Researcher: What surface does this minibinder cover on its target, 2-phospho-L-lactate guanylyltransferase from Methanopyri?

The target sequence is MRFVVPFADRGDRKTRLSSCMDEETRERFALAMLRHVVRVLSKFGEVEVVTPDSSLSVPGTKVRRSDASLDELPLPDGEFGLVMSDLPLLSEEDVERALEGLKDADVVLCPSRRGGTSGVFVRKGVRFRPTFGGVSFPRNLRRAEKQGVEVAVVKSLGFFADVDEPEDLLDAALLGRREVAKIARSVVEV

The starting binder, 63 residues long, is MTFKEKFASFIDAGISPEDEFGDRFDRLTDILGREEMIGIYRYLAKKFPQHADYLNRLIKKLQ

Computed backbone of the complex, before any changes:
């Protein structure tokens, strides 16, 4: 299995958290979440982080420099999973459910908070390009249906609970692990 | 938003307590305490009767 994990440039990371985290803390938190997602995904295959940040290094991954928007990311030709980096509750079971979904579907879509899409899994031999921004989950569902491909939806807490706004930090503080939880708890009283 | 409201929002979004709460929520007891967690599970069981059997099992584990 090949995974693509897009990651924002320095200075663009978790800017909606600026009311409760200074820039240094936002950088550390975004990286902690990325490392958590990479750690989970690495159990199932190779992970490529795609980012405009030419200086980024993430142990155990390939880092591909790209200025492409999320809608234009370089995607593998074979079977792949596109997974967002801001999923502090992502578990191995969540990934297993998505991969199990590919046994009976061409595309697996994982909805996130506020109508977003945090996971897109595409079967070998299937061409599918997701769209992002705004309320992307219904758009992705319509795209897959228009192509006539078999679609499965995996609703899980690990894919749902992305962290983008201050109110989302409570999830990481309460349910997160390791450095992610530590940083979140330093900002949010539990 | 209170803890119980946060967790209710997950269920409202279609997140199944039986599939998702388990070990994640068991560990919360160390953070929030038994009485707080029992209160949260009772609130959720009333609000979501379709999940009440599972949520009541979690309460019994804490008692």
């Amino acid at each position: 299995m090949r995974f693509v994990v897009p990651f924002a440039d320095r200075g663009d990371r978790k800017t909606r958290l600026s009311s409760c985290m200074d820039e240094e803390t936002r950088e550390r938190f975004a990286l902690a979440m990325l490392r958590h997602v990479v750690r989970v995904l690495s159990k199932f295959g190779e992970v490529e982080v795609v980012t405009p940040d030419s200086s980024l290094s993430v142990p155990g991954t390939k880092v591909r420099r790209s200025d492409a928007s999320l809608d234009e990311l370089p995607l593998p030709d074979g079977e792949f999973g596109l997974v967002m980096s801001d999923l502090p509750l992502l578990s191995e079971e969540d990934v297993e459910r998505a991969l199990e979904g590919l046994k009976d579907a061409d595309v697996v879509l994982c909805p996130s908070r506020r109508g977003g899409t945090s996971g897109v899994f595409v079967r070998k031999g299937v061409r599918f390009r997701p769209t992002f921004g705004g309320v992307s989950f219904p758009r992705n569902l319509r795209r897959a249906e228009k192509q006539g491909v078999e679609v499965a939806v995996v609703k899980s807490l690990g894919f749902f609970a992305d962290v983008d706004e201050p109110e989302d930090l409570l999830d990481a503080a309460l349910l997160g692990r390791r450095e992610v939880a530590k940083i979140a708890r330093s900002v949010v009283e539990v | 938003m209170t803890f119980k409201e946060k967790f209710a929002s997950f269920i409202d979004a279609g997140i199944s307590p039986e599939d998702e709460f388990g070990d994640r929520f068991d560990r919360l007891t160390d953070i929030l305490g038994r009485e707080e967690m029992i209160g949260i599970y009772r609130y959720l069981a009333k609000k979501f009767p379709q999940h009440a059997d599972y949520l009541n099992r979690l309460i019994k584990k804490l008692q």

Modeller: It covers a largely helical, hydrophobic patch formed by target Leu157, Phe160, Leu170, Leu174 and Leu175, bordered by the charged Asp94, Arg97 and Asp171. The binder meets it with its first two helices and the loop between them. Every structure here is predicted, and each verdict on binding is computed from the modelled interface rather than measured.

Researcher: Taking the starting binder as the parent sequence, what does alanine 13 to valine do?

Modeller: The design is predicted to bind about as well, so alanine stays. Either side chain in helix 1 rests against target Phe160. The valine design adds a hydrogen bond from its backbone to target Lys155, without evident benefit.

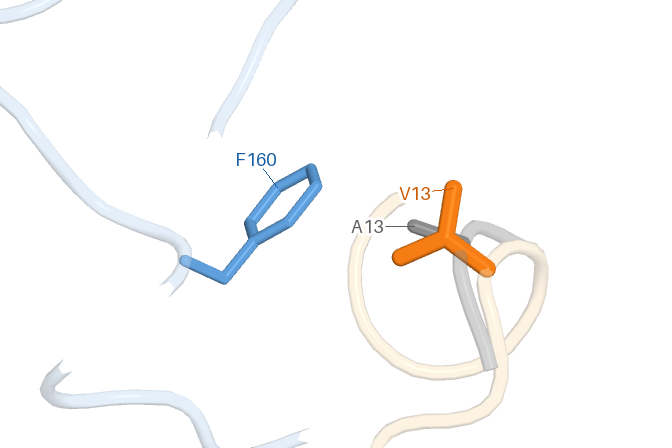
Alanine 13 to valine beside target Phe160, with the old side chain gray, the new one orange and target residues blue. In every panel, a dashed line is a polar contact in that particular model; some don't hold up in repeat predictions, and the text doesn't count them.

Researcher: And leucine 28 to glutamate?

Modeller: That is predicted to bind far worse. In helix 2, Leu28 lies against target Leu174 and Leu175. The glutamate design cannot be placed reliably, so its contacts are unknown, but burying a charge against leucines is probably costly.

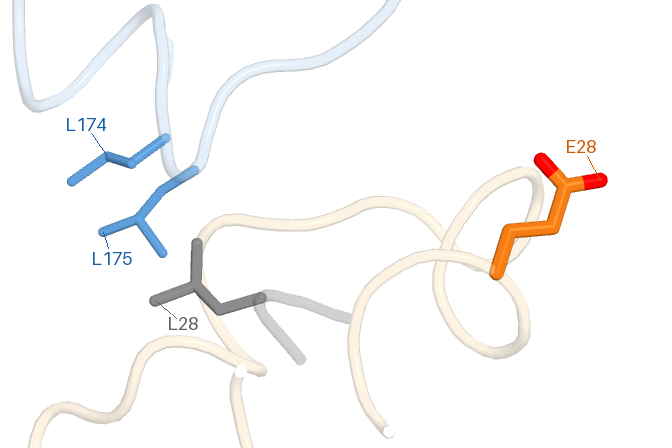
Leucine 28 to glutamate, overlaid on the parent's pose, with target Leu174 and Leu175.

Researcher: What about arginine 24 to glutamate, in the same helix?

Modeller: It is also predicted to bind far worse. Arg24 hydrogen-bonds to the backbone of target Leu89, forms a salt bridge with Asp94 and leans on Leu157. Glutamate touches target Leu157 and Leu175 but loses those polar links, and its negative charge seems a poor match for Asp94.

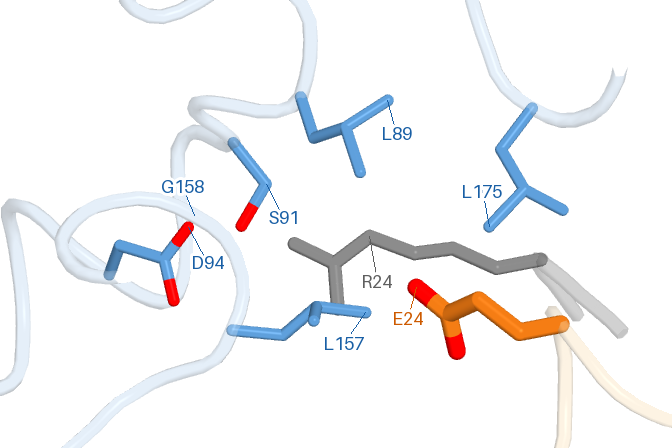
Arginine 24 to glutamate, with target Leu89, Asp94, Leu157 and Leu175.

Researcher: How does phenylalanine 3 to proline fare?

Modeller: This design is predicted to bind better and becomes the parent sequence. Phe3 contacts target Leu170, Leu174 and Val190, while proline keeps only Leu174, so the contacts do not explain the gain. Proline often suits the beginning of a helix, which may matter here in helix 1.

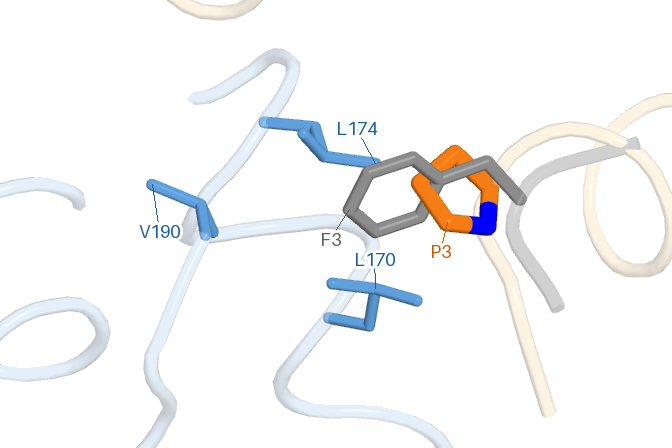
Phenylalanine 3 to proline, with target Leu170, Leu174 and Val190.

Researcher: What happens with arginine 24 to glutamine plus arginine 27 to alanine?

Modeller: The pair is predicted to bind far worse than the new parent sequence. Gln24 loses the bond to the backbone of target Leu89 and only grazes Leu157 and Leu175. Ala27 gives up arginine's bond to the backbone of target Leu175 and its contact with Arg177. This design alone cannot apportion the loss.

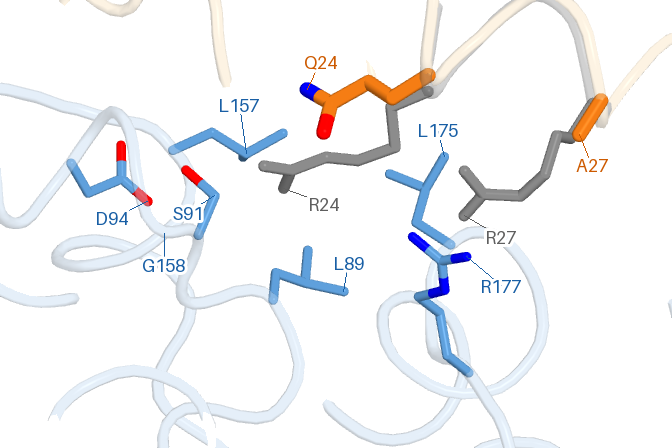
Arginine 24 to glutamine and arginine 27 to alanine, with target Leu89, Leu157, Leu175 and Arg177.

Researcher: And arginine 24 to alanine by itself?

Modeller: It is predicted to bind worse. Alanine reaches neither target Leu89 nor Leu157 and merely brushes Leu175. Amid other rearrangements, binder Phe25 and Leu32 lose their hold on target Leu175 and Leu174, suggesting that arginine helps seat helix 2.

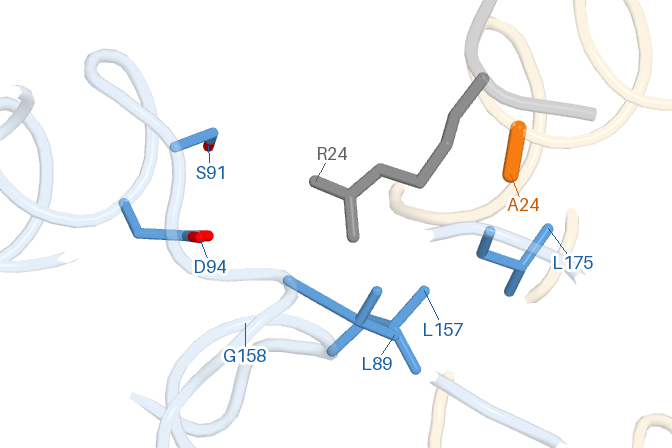
Arginine 24 to alanine, with target Leu89, Leu157 and Leu175.

Researcher: In the connecting loop, what does isoleucine 15 to valine do?

Modeller: The valine design is predicted to bind worse. Ile15 fits against target Ser156, Leu157 and Phe160, whereas valine, a carbon smaller, retains only Leu157. That reach appears to matter, and a new hydrogen bond from binder Arg24 to target Ser91 does not make up for it.

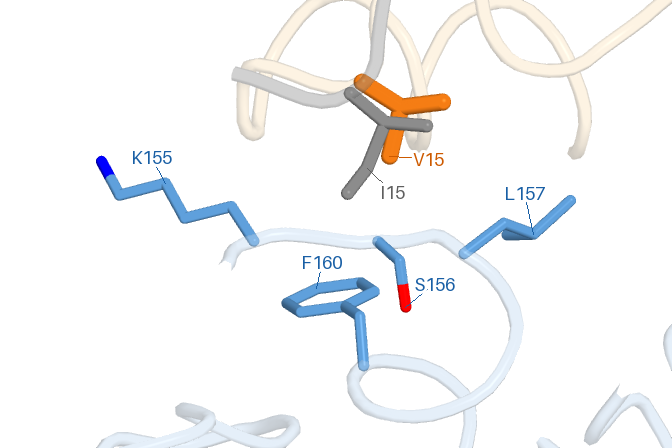
Isoleucine 15 to valine, with target Ser156, Leu157 and Phe160.

Researcher: What about arginine 27 to alanine alone?

Modeller: Predicted binding is essentially unchanged, and the parent sequence keeps arginine. Alanine loses the bond to target Leu175 but also removes a positive charge near target Arg177, so the effects may cancel. This points to Gln24 as the main liability in the earlier pair.

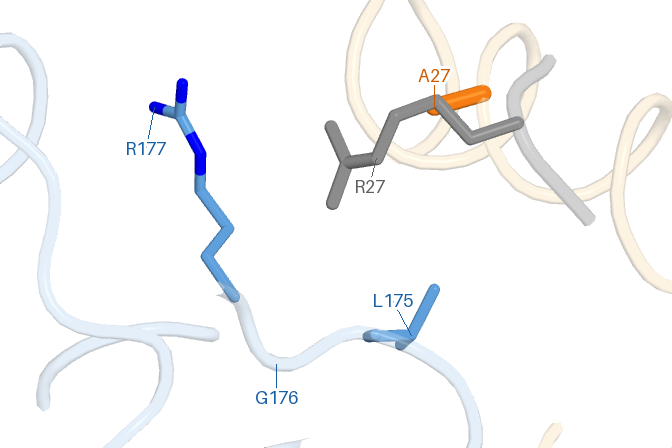
Arginine 27 to alanine, with target Leu175, Gly176 and Arg177.

Researcher: How does leucine 28 to phenylalanine compare?

Modeller: It is predicted to bind far worse. The ring keeps leucine's contact with target Leu174 but loses Leu175, although the binder gains contacts elsewhere. Taken with the glutamate result, this suggests that the site needs leucine's shape as well as its hydrophobicity.

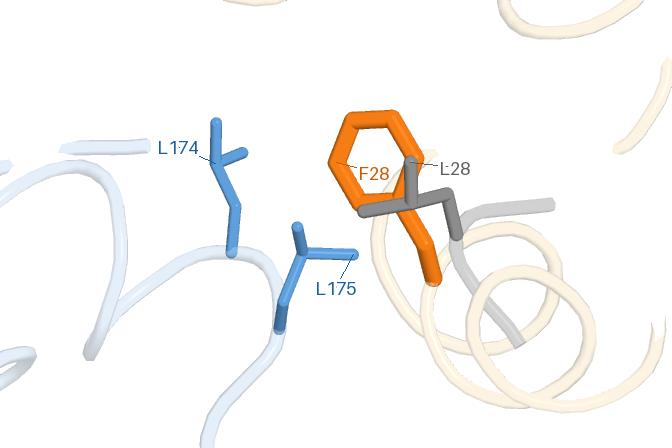
Leucine 28 to phenylalanine, with target Leu174 and Leu175.

Researcher: And isoleucine 31 to leucine, further along helix 2?

Modeller: That design is predicted to bind better, so Leu31 joins Pro3 in the parent sequence. Isoleucine meets only target Val190, while leucine also reaches Leu174 and Arg185. Moving the branch away from the backbone probably lets a side chain of the same size fit more closely.

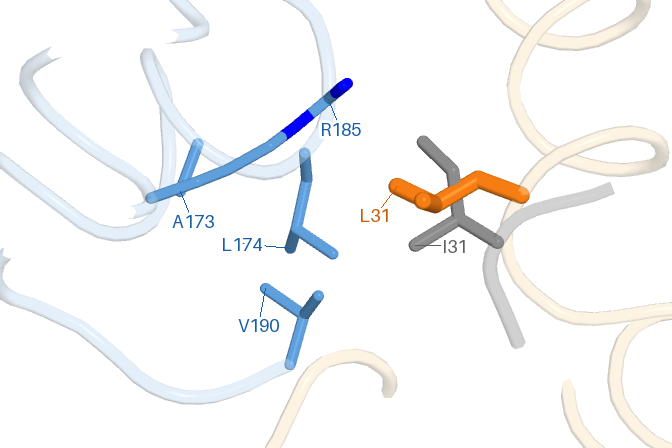
Isoleucine 31 to leucine, with target Leu174, Arg185 and Val190.

Researcher: With Leu31 present, what does arginine 24 to alanine do?

Modeller: Again the design is predicted to bind worse. Here Arg24 bonds to target Leu89 and Ser91, pairs with Asp94 and touches Leu157, and alanine trades all this for contact with Leu175. Binder Phe7 and Leu31 also lose target Leu174, so the effect seems to spread.

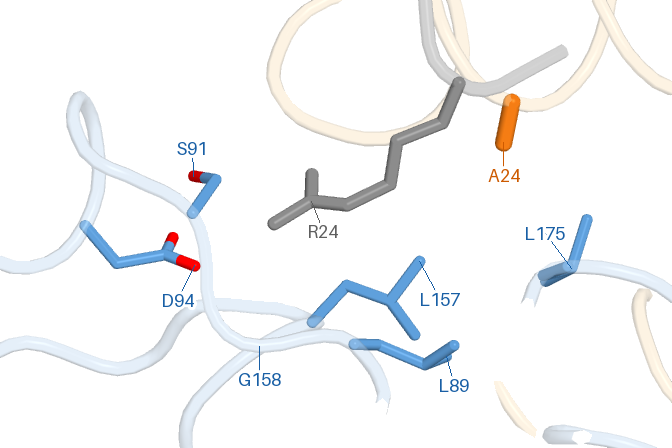
Arginine 24 to alanine, with target Leu89, Ser91, Asp94, Leu157 and Leu175.

Researcher: What comes of aspartate 19 to glutamate?

Modeller: It is predicted to bind much the same and is not carried forward. Asp19, in helix 2, only skims target Glu93 and Arg97. The longer glutamate forms a salt bridge with Arg97, but such pairs may add little where water competes for them.

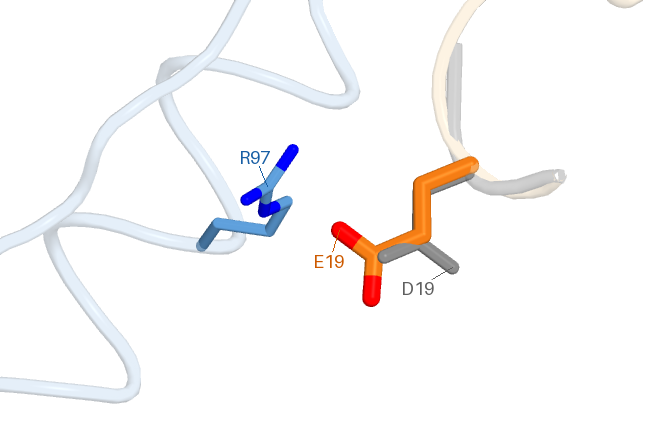
Aspartate 19 to glutamate, with target Arg97.

Researcher: And glutamate 36 to arginine, in helix 3?

Modeller: The prediction is level with the parent sequence, which stays as it is. Glu36 has no lasting contact with the target, and arginine just brushes target Val190, which binder Leu32 now also meets. The position is probably too peripheral for this charge reversal to matter.

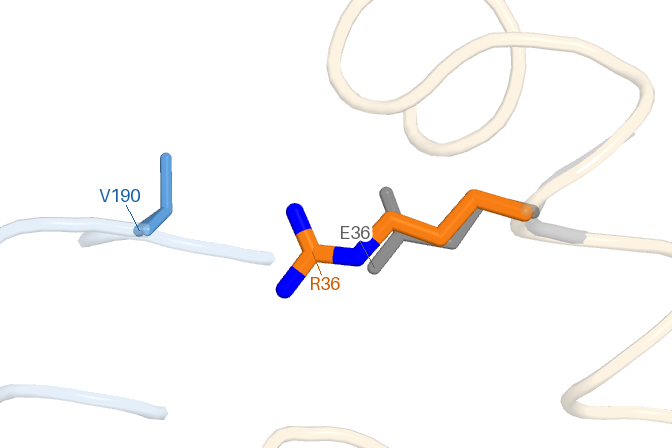
Glutamate 36 to arginine, with target Val190.

Researcher: How about arginine 24 to methionine?

Modeller: This mutation gives a design predicted to bind far worse. Methionine lies against target Leu157 and Leu175 but cannot reproduce the polar links to Leu89, Ser91 and Asp94. A new salt bridge from binder Asp23 to target Arg177 does not rescue it. A long nonpolar chain apparently cannot replace arginine's charged, hydrogen-bonding tip.

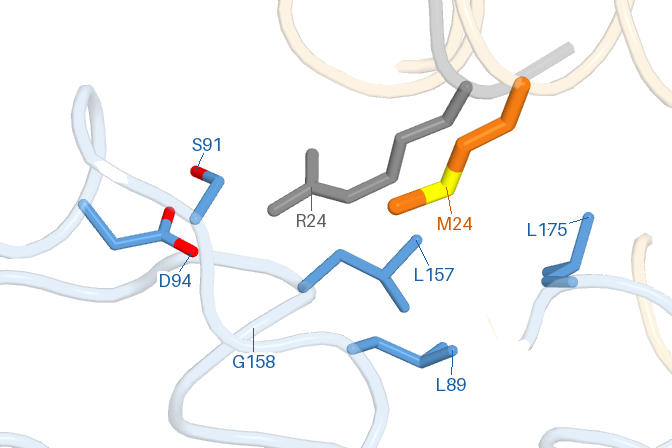
Arginine 24 to methionine, with target Leu89, Ser91, Asp94, Leu157 and Leu175.

Researcher: What does glycine 14 to glutamine do?

Modeller: It is predicted to bind far worse. Gly14 makes only glancing contact with target Lys155, and the glutamine design has no dependable pose, so contacts offer little explanation. Glycine may permit a turn in the loop that glutamine strains.

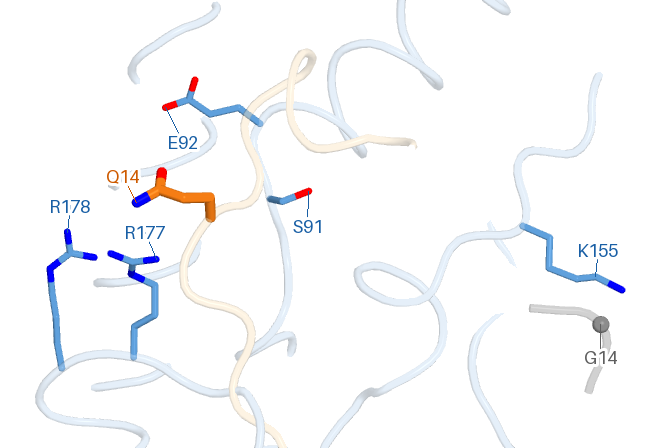
Glycine 14 to glutamine, overlaid on the parent's pose, with target residues including Lys155.

Researcher: And lysine 6 to tyrosine together with alanine 13 to asparagine?

Modeller: The combination is predicted to bind far worse. In helix 1, Lys6 forms a salt bridge with target Asp171 and bonds to the backbone of Glu167. Tyrosine loses these, though it hydrogen-bonds to Asp171 and touches target Leu170 and Leu174. Asn13 stays on target Phe160 and adds a backbone bond to Lys155, while binder Pro3 and Leu32 lose target Leu174. The missing charge is a plausible cause, but neither mutation is isolated.

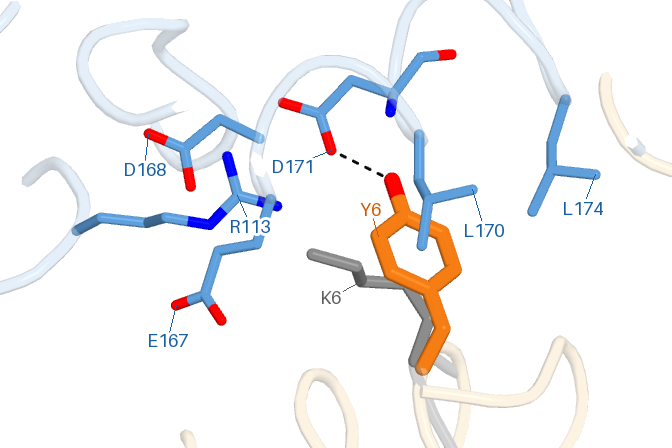
Lysine 6 to tyrosine, with target Glu167, Leu170, Asp171 and Leu174.

Researcher: What about threonine 2 to valine?

Modeller: That is predicted to bind worse. Thr2, just before helix 1, grazes target Leu170. Valine settles on target Leu174, but binder Pro3 loses that same leucine and Ile15 loses target Lys155. Threonine's hydroxyl may also cap the helix, which valine cannot do.

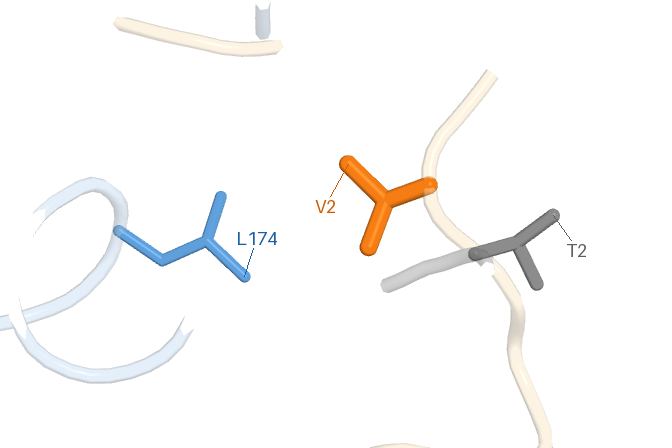
Threonine 2 to valine, with target Leu174.

Researcher: How does aspartate 19 to glutamate fare alongside glutamate 20 to isoleucine?

Modeller: The design is predicted to bind better, and both mutations enter the parent sequence. Glu19 takes over Glu20's role, forming the salt bridge with target Arg97, resting on Ser156 and Leu157 and bonding to the Leu157 backbone. Ile20 lies against target Leu175. Binder Arg24 leaves target Leu89, Ser91 and Asp94 to bond with the backbone of Leu175.

This suggests that helix 2 shifts, keeping an acidic anchor while adding hydrophobic contact. Glu19 alone makes no clear difference and Ile20 never appears alone, so the gain belongs to the pair.

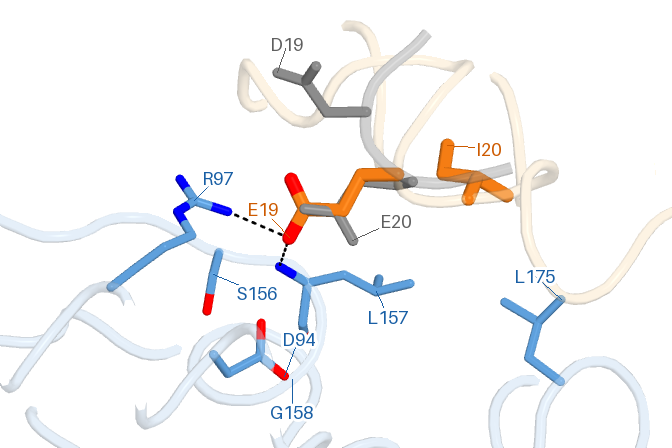
Aspartate 19 to glutamate and glutamate 20 to isoleucine, with the old binder overlaid on the new pose beside target Arg97, Ser156, Leu157 and Leu175.

Researcher: Which design ranks highest overall?

Modeller: The one carrying Pro3, Glu19, Ile20 and Leu31. It is predicted to bind far better than the starting binder, and its interface is modelled with confidence.

Its sequence is MTPKEKFASFIDAGISPEEIFGDRFDRLTDLLGREEMIGIYRYLAKKFPQHADYLNRLIKKLQ

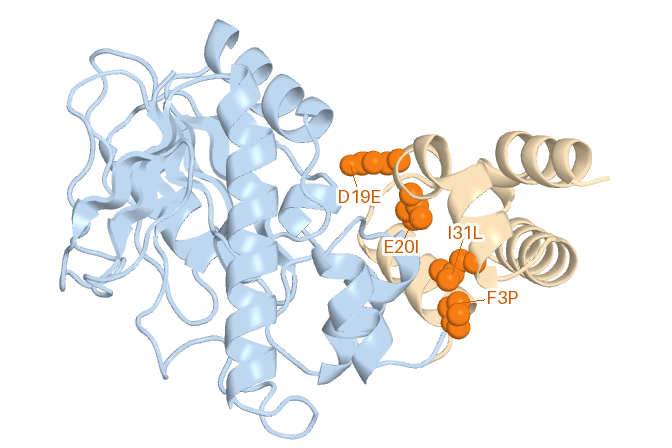
The whole final complex, with the target pale blue, the binder pale orange and side chains that differ from the start as orange spheres.

Researcher: So what does this target want from a binder?

Modeller: The predictions favor closely fitted aliphatic side chains: binder Ile15 against target Ser156 and Leu157, Leu28 against Leu175, and Leu31 among Leu174, Arg185 and Val190. Binder Phe7 and Phe10 also cover the hydrophobic patch, though no mutation probes them.

Around that core, they favor binder Glu19 facing target Arg97, together with Ile20 on Leu175. Arginine at binder position 24 outranks every replacement, although those comparisons precede its change of partners, and Lys6 opposite target Asp171 is probably worth keeping. Binder Thr2, Pro3 and Gly14 are preferred, perhaps for backbone shape, while positions 13, 27 and 36 tolerate the single mutations seen here.

The predictions argue against an acid or an aromatic ring at binder position 28, a shorter side chain at 15, glutamine in place of the loop glycine, and giving up arginine at 24.